Sequence changes in a minibinder against a TNT domain-containing protein

The binder covers a patch of strands and adjoining loops on a TNT domain-containing protein from Bacillota, where hydrophobic side chains lie among polar and charged ones. All structures and binding outcomes here are computed predictions, not measurements.

Target sequence: MKDVTSFLKENGINSQKDRRDIIEAFNPGAEVIELNKDVVVYIYYDGNSNPRGKWLTIELLKDPINQLALPPGNKPENIQQWIIPKGTKVLKGTVAPHWGKPGGAPQIFIPDPKILK

Starting binder (92 residues): SKEEEKKLEKELEDVIGKVIRNMRDGGDSAEVRKSIVELKEEADKKGIKYIRAYLKNLLNYFDSKQYDRLALLIDDLLKYKENFKKEEKANQ

Modelled complex:
Amino acid sequence: MKDVTSFLKENGINSQKDRRDIIEAFNPGAEVIELNKDVVVYIYYDGNSNPRGKWLTIELLKDPINQLALPPGNKPENIQQWIIPKGTKVLKGTVAPHWGKPGGAPQIFIPDPKILK
Amino acid sequence: SKEEEKKLEKELEDVIGKVIRNMRDGGDSAEVRKSIVELKEEADKKGIKYIRAYLKNLLNYFDSKQYDRLALLIDDLLKYKENFKKEEKANQ
Repeated sequence: MKDVTSFLKENGINSQKDRRDIIEAFNPGAEVIELNKDVVVYIYYDGNSNPRGKWLTIELLKDPINQLALPPGNKPENIQQWIIPKGTKVLKGTVAPHWGKPGGAPQIFIPDPKILK
Repeated sequence: SKEEEKKLEKELEDVIGKVIRNMRDGGDSAEVRKSIVELKEEADKKGIKYIRAYLKNLLNYFDSKQYDRLALLIDDLLKYKENFKKEEKANQ
């Protein structure tokens, strides 16, 4: 927890509310890790979403609305593949329940989506 | 329906096989492309949105000749089939 808060502050997430929102998007046990290899990830998005974003999953999902606990009205009909480079520090865990949806999908948060390849 | 999803998933496997063989051996890329498009349109028509999304990505990488990304996507699509079975068991 303290390790996660420090990671977020160091990466420009200065609002306590924003940090709490990020942390609470994860089930207990989320951790900061440094990747020891390039990692293939996916972003689910619709026509109003930026396909280069901070919230990533390592899995292709049958039911992204429920597995990613997406807000009402979200239509994740598009997928973008990215690669997170080796050496990147990320927050990794699983999606917490939200919006009445169970979550549970693997989830990675990165502070700076410009590093995605 | 579940029955329609299972049929489309089997057809997706067939299309993936055609893509793999085309990437490895060459051949009529137009025929393989047609198979991708037809299945994508079938998935769209039947409202099976996750299969349509996967085929949209597959088609994009196939058309743009991004074969390294195509191979990565195919690998995850094959894992996706296994995850389907695990997710259905977890929801029971």

The target's strands present V40, Y42, E77 to Q81 and I83, and its loops present L60, L61, K62 and K117. The binder meets them mainly with helices 3 and 4. Every change is made in the binder, and each variant is compared with its parent, the best design so far.

(1) If R to T at position 69, D to Q at 76 and Y to L at 80 were made, binding would probably be severely compromised. In the parent these helix 4 residues engage target K117, Y42, L60 and K62. The variant has no reliable placement, and no single change can be blamed.

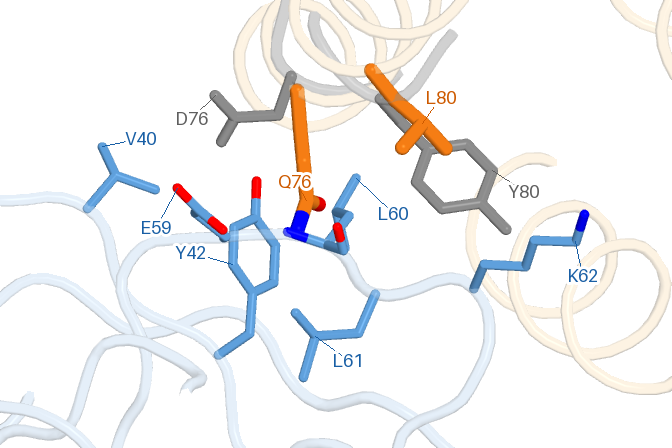
Changes at 76 and 80 overlaid on the parent's pose near target Y42, L60 and K62, with old side chains gray, new ones orange and target residues blue. These views use one predicted model apiece and draw its polar contacts as dashes; a bond that most other predictions lack is treated as absent in the text.

(2) Under R to W at position 69, N to W at 83 and E to L at 88, predicted binding is far worse. Of these helix 4 residues, only R69 had a substantial contact, a hydrogen bond to the target's K117 backbone. No dependable complex emerges to show where the new side chains go.

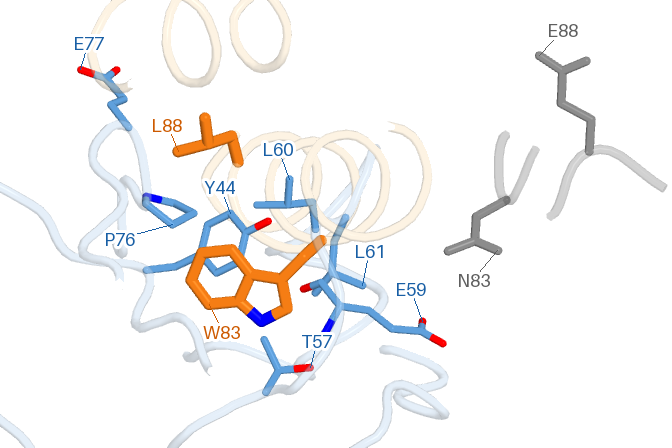
Changes at 83 and 88 overlaid on the parent's pose near target E59, L60 and L61.

(3) When N to S at position 57, Y to F at 61 and R to K at 69 are introduced, modelled binding declines sharply. The original residues contacted target I79, Q81 and K117, respectively. Although conservative, each change alters hydrogen-bonding groups, and the binder's position becomes uncertain.

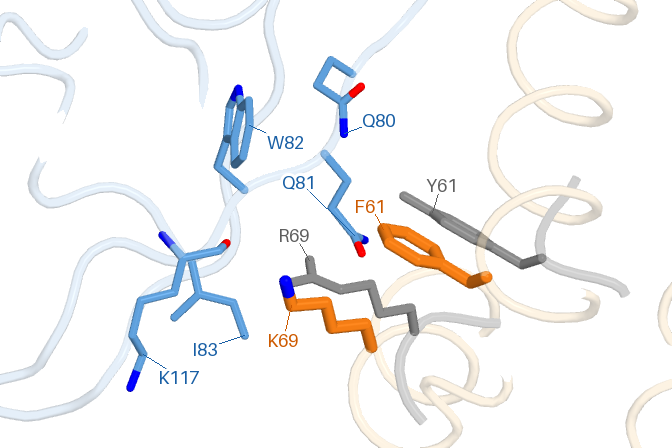
Changes at 61 and 69 near target Q81, I83 and K117.

(4) Adding D to N at position 76 should make binding tighter. This helix 4 residue keeps its hydrogen bond and packing with target Y42 but leaves L60. Binder R69 and L73 gain backbone hydrogen bonds with target Q81, and R69 now packs against I83. A neutral amide is plausibly cheaper to bury here than a carboxylate. This variant becomes the parent.

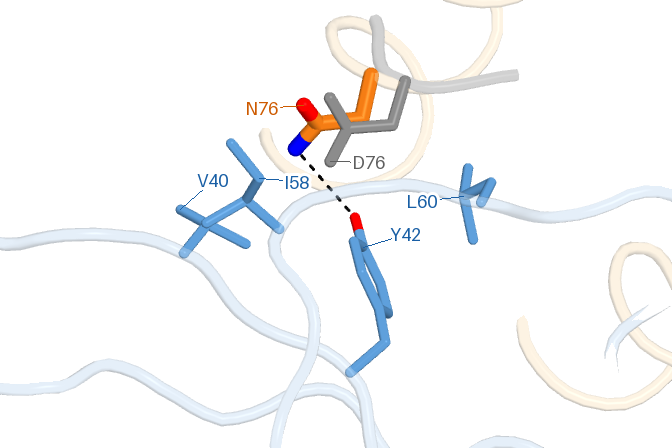
D to N at position 76 beside target V40, Y42 and L60.

(5) Against the target, the form with E to Q at position 9, Y to S at 61, L to I at 72 and N to M at 76 is predicted to perform far worse than the parent. The changes affect a salt bridge from helix 1 to target K62, packing on Q81, V40 and I83, and the Y42 hydrogen bond. Without a credible pose, their effects cannot be separated.

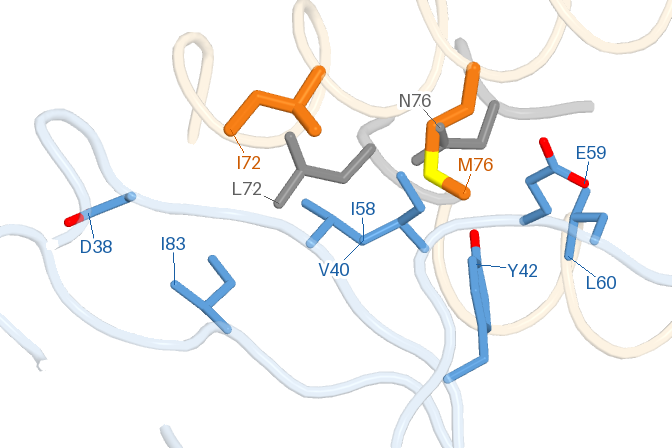
Changes at 72 and 76 near target V40, Y42 and I83.

(6) If Y to W at position 50, Y to N at 61 and R to H at 69 were made, binding would probably be greatly weakened. The helix 3 tyrosines lay against target K62 and Q81, while R69 spanned Q81, I83 and K117. The variant's own contacts are unresolved.

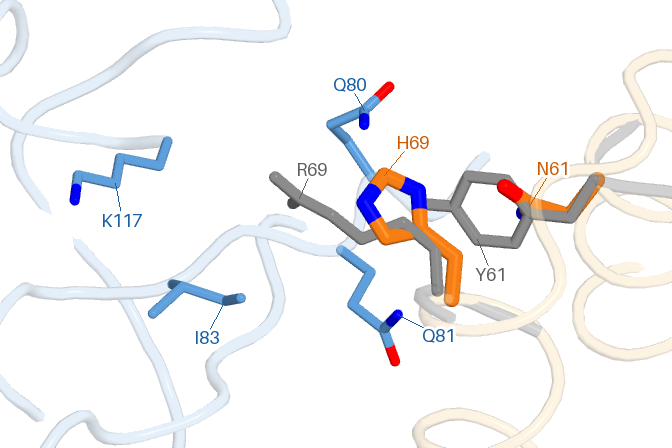
Changes at 61 and 69 overlaid on the parent's pose near target Q81, I83 and K117.

(7) Under N to F at position 57 alone, computed binding is much worse, with no settled pose. Phenylalanine cannot make the asparagine's hydrogen bond from helix 3 to the target's I79 backbone, and in this parent nothing appears to compensate.

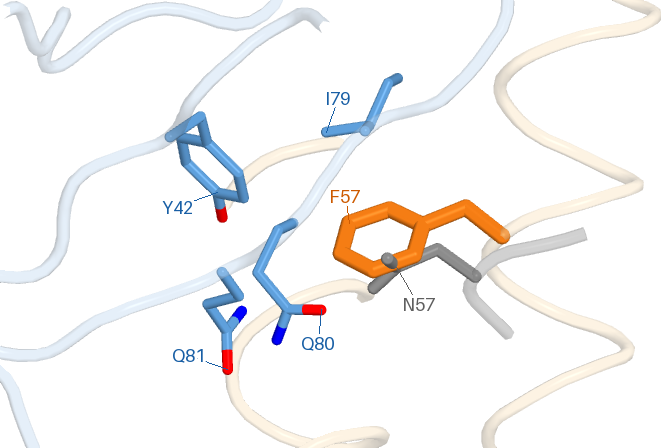
N to F at position 57 near target I79, Q80 and Q81.

(8) When R to Q at position 69 is introduced alone, predicted binding falls steeply and the placement becomes unreliable. Glutamine is shorter and uncharged, so it may fail to reach across target I83 to the K117 backbone, a loss this parent seems unable to absorb.

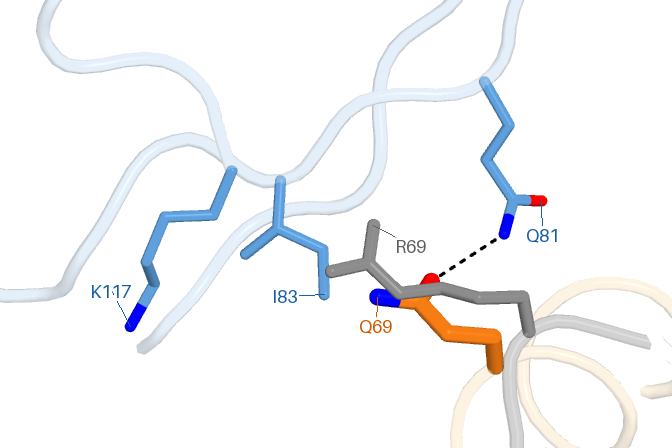
R to Q at position 69 near target Q81, I83 and K117.

(9) Adding N to A at position 57, R to Q at 69 and F to I at 84 should leave binding about the same. Binder Q69 gives up target I83 and K117 but adds a hydrogen bond to Q81. A57 only grazes I79, while I84 and E9 no longer engage K62. The contacts do not explain why Q69 is tolerated in this company. The parent is retained.

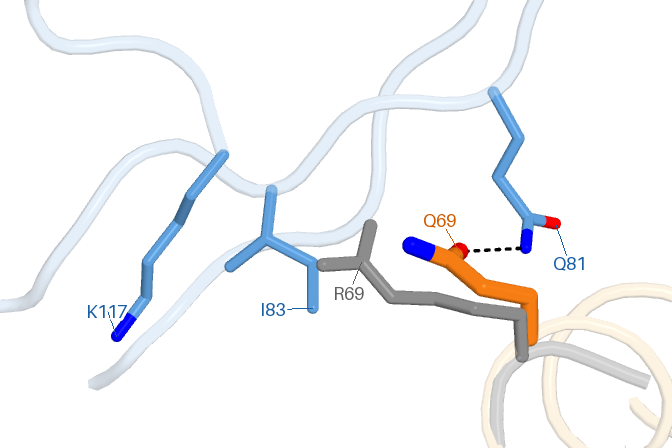
R to Q at position 69 beside target Q81, I83 and K117.

(10) The form with A to R at position 53, L to R at 73 and N to E at 76 is expected to bind far worse than the parent. Long, charged side chains replace residues packed on target I79 and Y42. Burying them is probably costly, though no trustworthy pose confirms this.

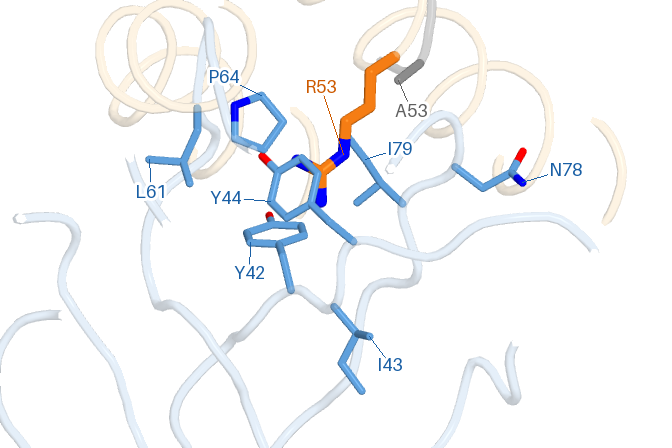
A to R at position 53 overlaid on the parent's pose near target N78 and I79.

(11) If N to F at position 57, L to M at 58, L to Y at 73 and D to E at 75 were made, binding would probably improve. Binder F57 trades a hydrogen bond for packing along target I79, Q80 and Q81, and Y73 covers L60 as well as Y42. M58 and E75 make no lasting target contact. Broader aromatic coverage may explain the gain, but F57 was harmful alone and evidently depends on its companions. All four changes are carried forward.

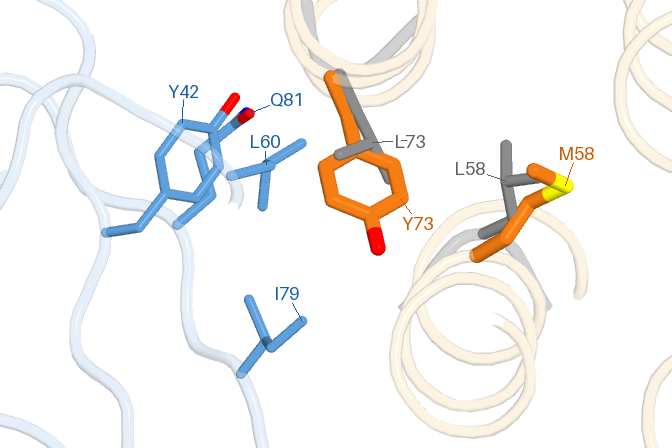
Changes at 58 and 73 near target Y42, L60 and Q81.

(12) Under Y to I at position 54, L to I at 77 and Y to L at 80, predicted binding is better. Binder I54 loses the tyrosine's packing on target L60 and hydrogen bond to the L61 backbone, and only brushes I79. I77 stays on L60, and residue 80 shifts from K62 to L60. Smaller aliphatic groups may fit better around that leucine. This variant becomes the parent.

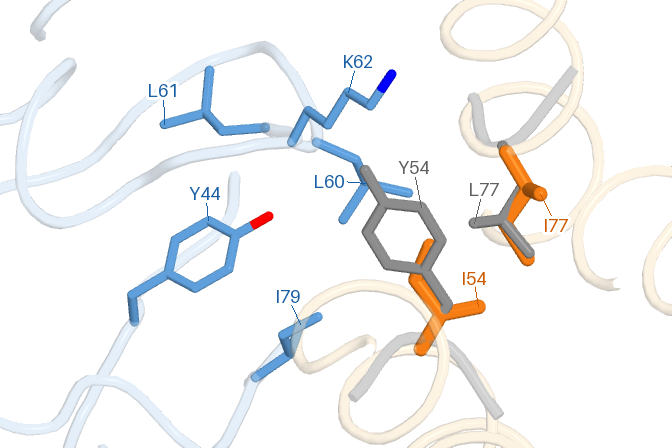
Changes at 54 and 77 near target L60, L61 and I79.

(13) When Y to I at position 50, I to L at 54 and N to H at 76 are introduced, modelled binding declines greatly. Binder L54 gains packing on target L60 and I79, and H76 adds V40 while keeping the Y42 hydrogen bond. However, residue 50 leaves K62 for P64, and although L80 now touches K62, the E5 salt bridge to it disappears. So do the backbone hydrogen bonds of R69 and Y73 with target Q81. The added packing apparently cannot offset these losses.

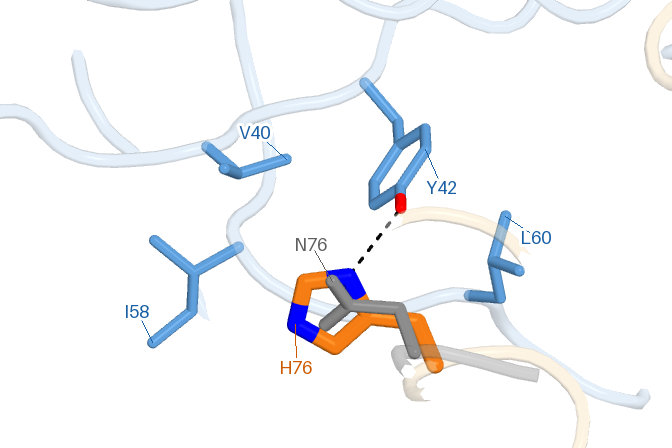
N to H at position 76 beside target V40, Y42 and L60.

(14) Adding Y to S at position 50 should make binding much weaker. The tyrosine ring lay against target K62, and with serine the binder finds no convincing position. The lysine's long hydrocarbon stem probably needs cover that serine cannot give.

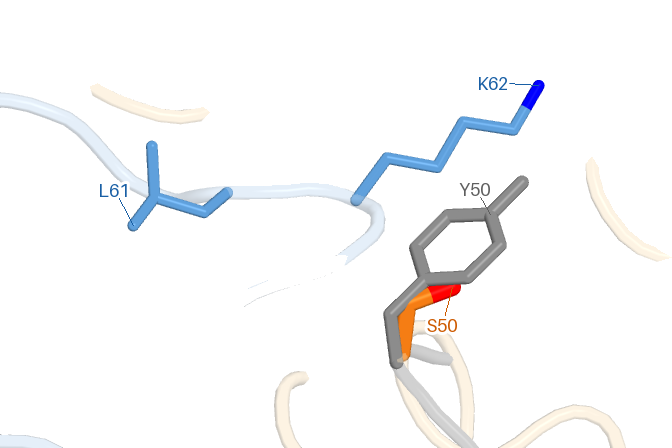
Y to S at position 50 overlaid on the parent's pose near target L61 and K62.

(15) The form with E to K at position 5, F to V at 57 and Y to A at 73 is predicted to perform far worse than the parent. The charge reversal removes a salt bridge to target K62. Binder V57 reaches only I79, A73 loses Y42 and L60, and Y61 loses a hydrogen bond to Q81. Any of these may contribute.

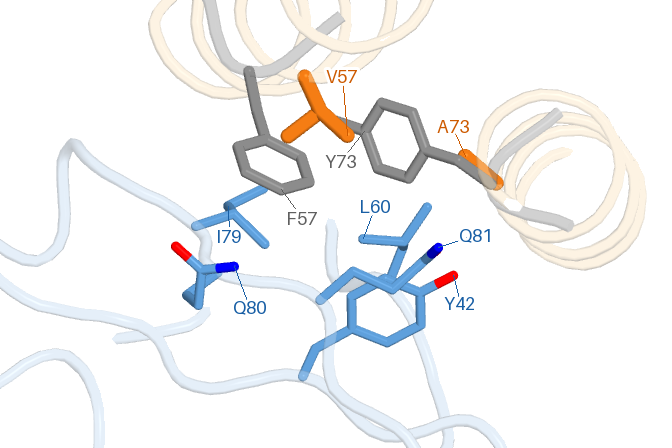
Changes at 57 and 73 near target Y42, L60, I79 and Q81.

(16) If Y to L at position 61, L to K at 78 and K to I at 81 were made, binding would probably be stronger. Binder residue 61 gives up its packing and hydrogen bond with target Q81, and none of the new side chains steadily touches the target. The contacts do not account for the gain. All three changes are carried forward.

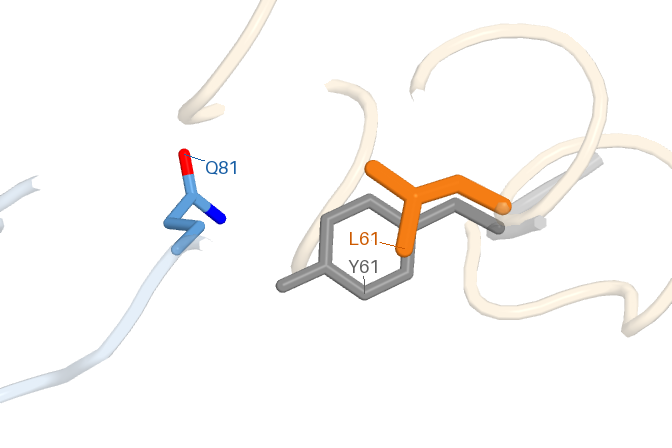
Y to L at position 61 near target Q81.

(17) Under I to V at position 54, N to I at 76, L to D at 80 and E to L at 87, computed binding is far worse, and no clear pose remains. The side chain hydrogen-bonded to target Y42 is gone, and a carboxylate replaces the leucine on L60 and L61. These are likelier causes than residues 54 and 87, which had little or no target contact.

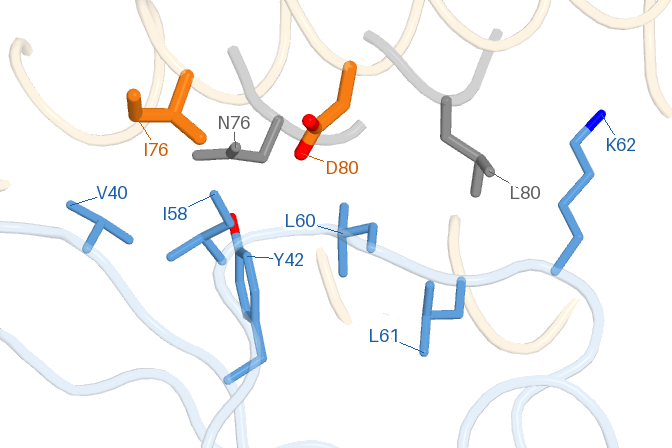
Changes at 76 and 80 near target Y42, L60 and L61.

The best design is variant 16, which also carries the changes of variants 4, 11 and 12. It is predicted to bind far better than the starting design, with a confidently modelled interface.

Final binder: SKEEEKKLEKELEDVIGKVIRNMRDGGDSAEVRKSIVELKEEADKKGIKYIRAILKFMLNLFDSKQYDRLALYIENIKKLIENFKKEEKANQ

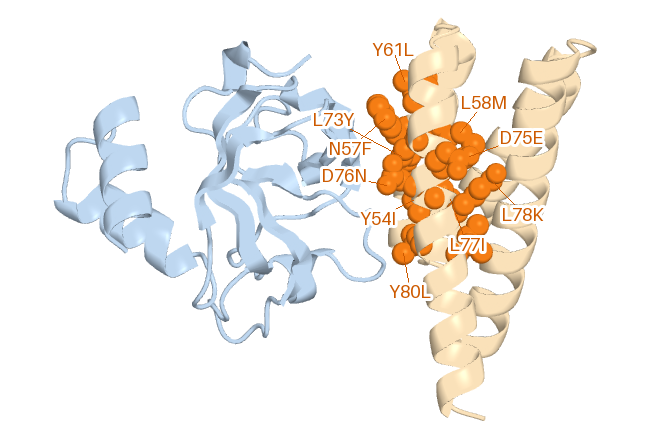
The final complex, with the target pale blue, the binder pale orange and side chains that differ from the start as orange spheres.

The predictions favor hydrophobic cover for target V40, Y42, L60 and I79, supplied by binder A53, F57, L72, Y73, I77 and L80. The rings at 57 and 73 were gained together, and F57 does not help alone. Position 76 favors a small, neutral amide that hydrogen-bonds to target Y42. Target K62 is best met by rings at 50 and 84, especially Y50, and by glutamates at 5 and 9. At the edges, binder K56 hydrogen-bonds to target N78, and R69 spans Q81, I83 and K117, although glutamine can serve at 69 in one combination. Tyrosines at 54, 61 and 80 appear dispensable.

The predictions argue against shrinking Y50 and, less directly, against placing charge on the hydrophobic patch or losing the backbone hydrogen bonds with target Q81. They also caution against assuming that a change behaves alike alone and in combination.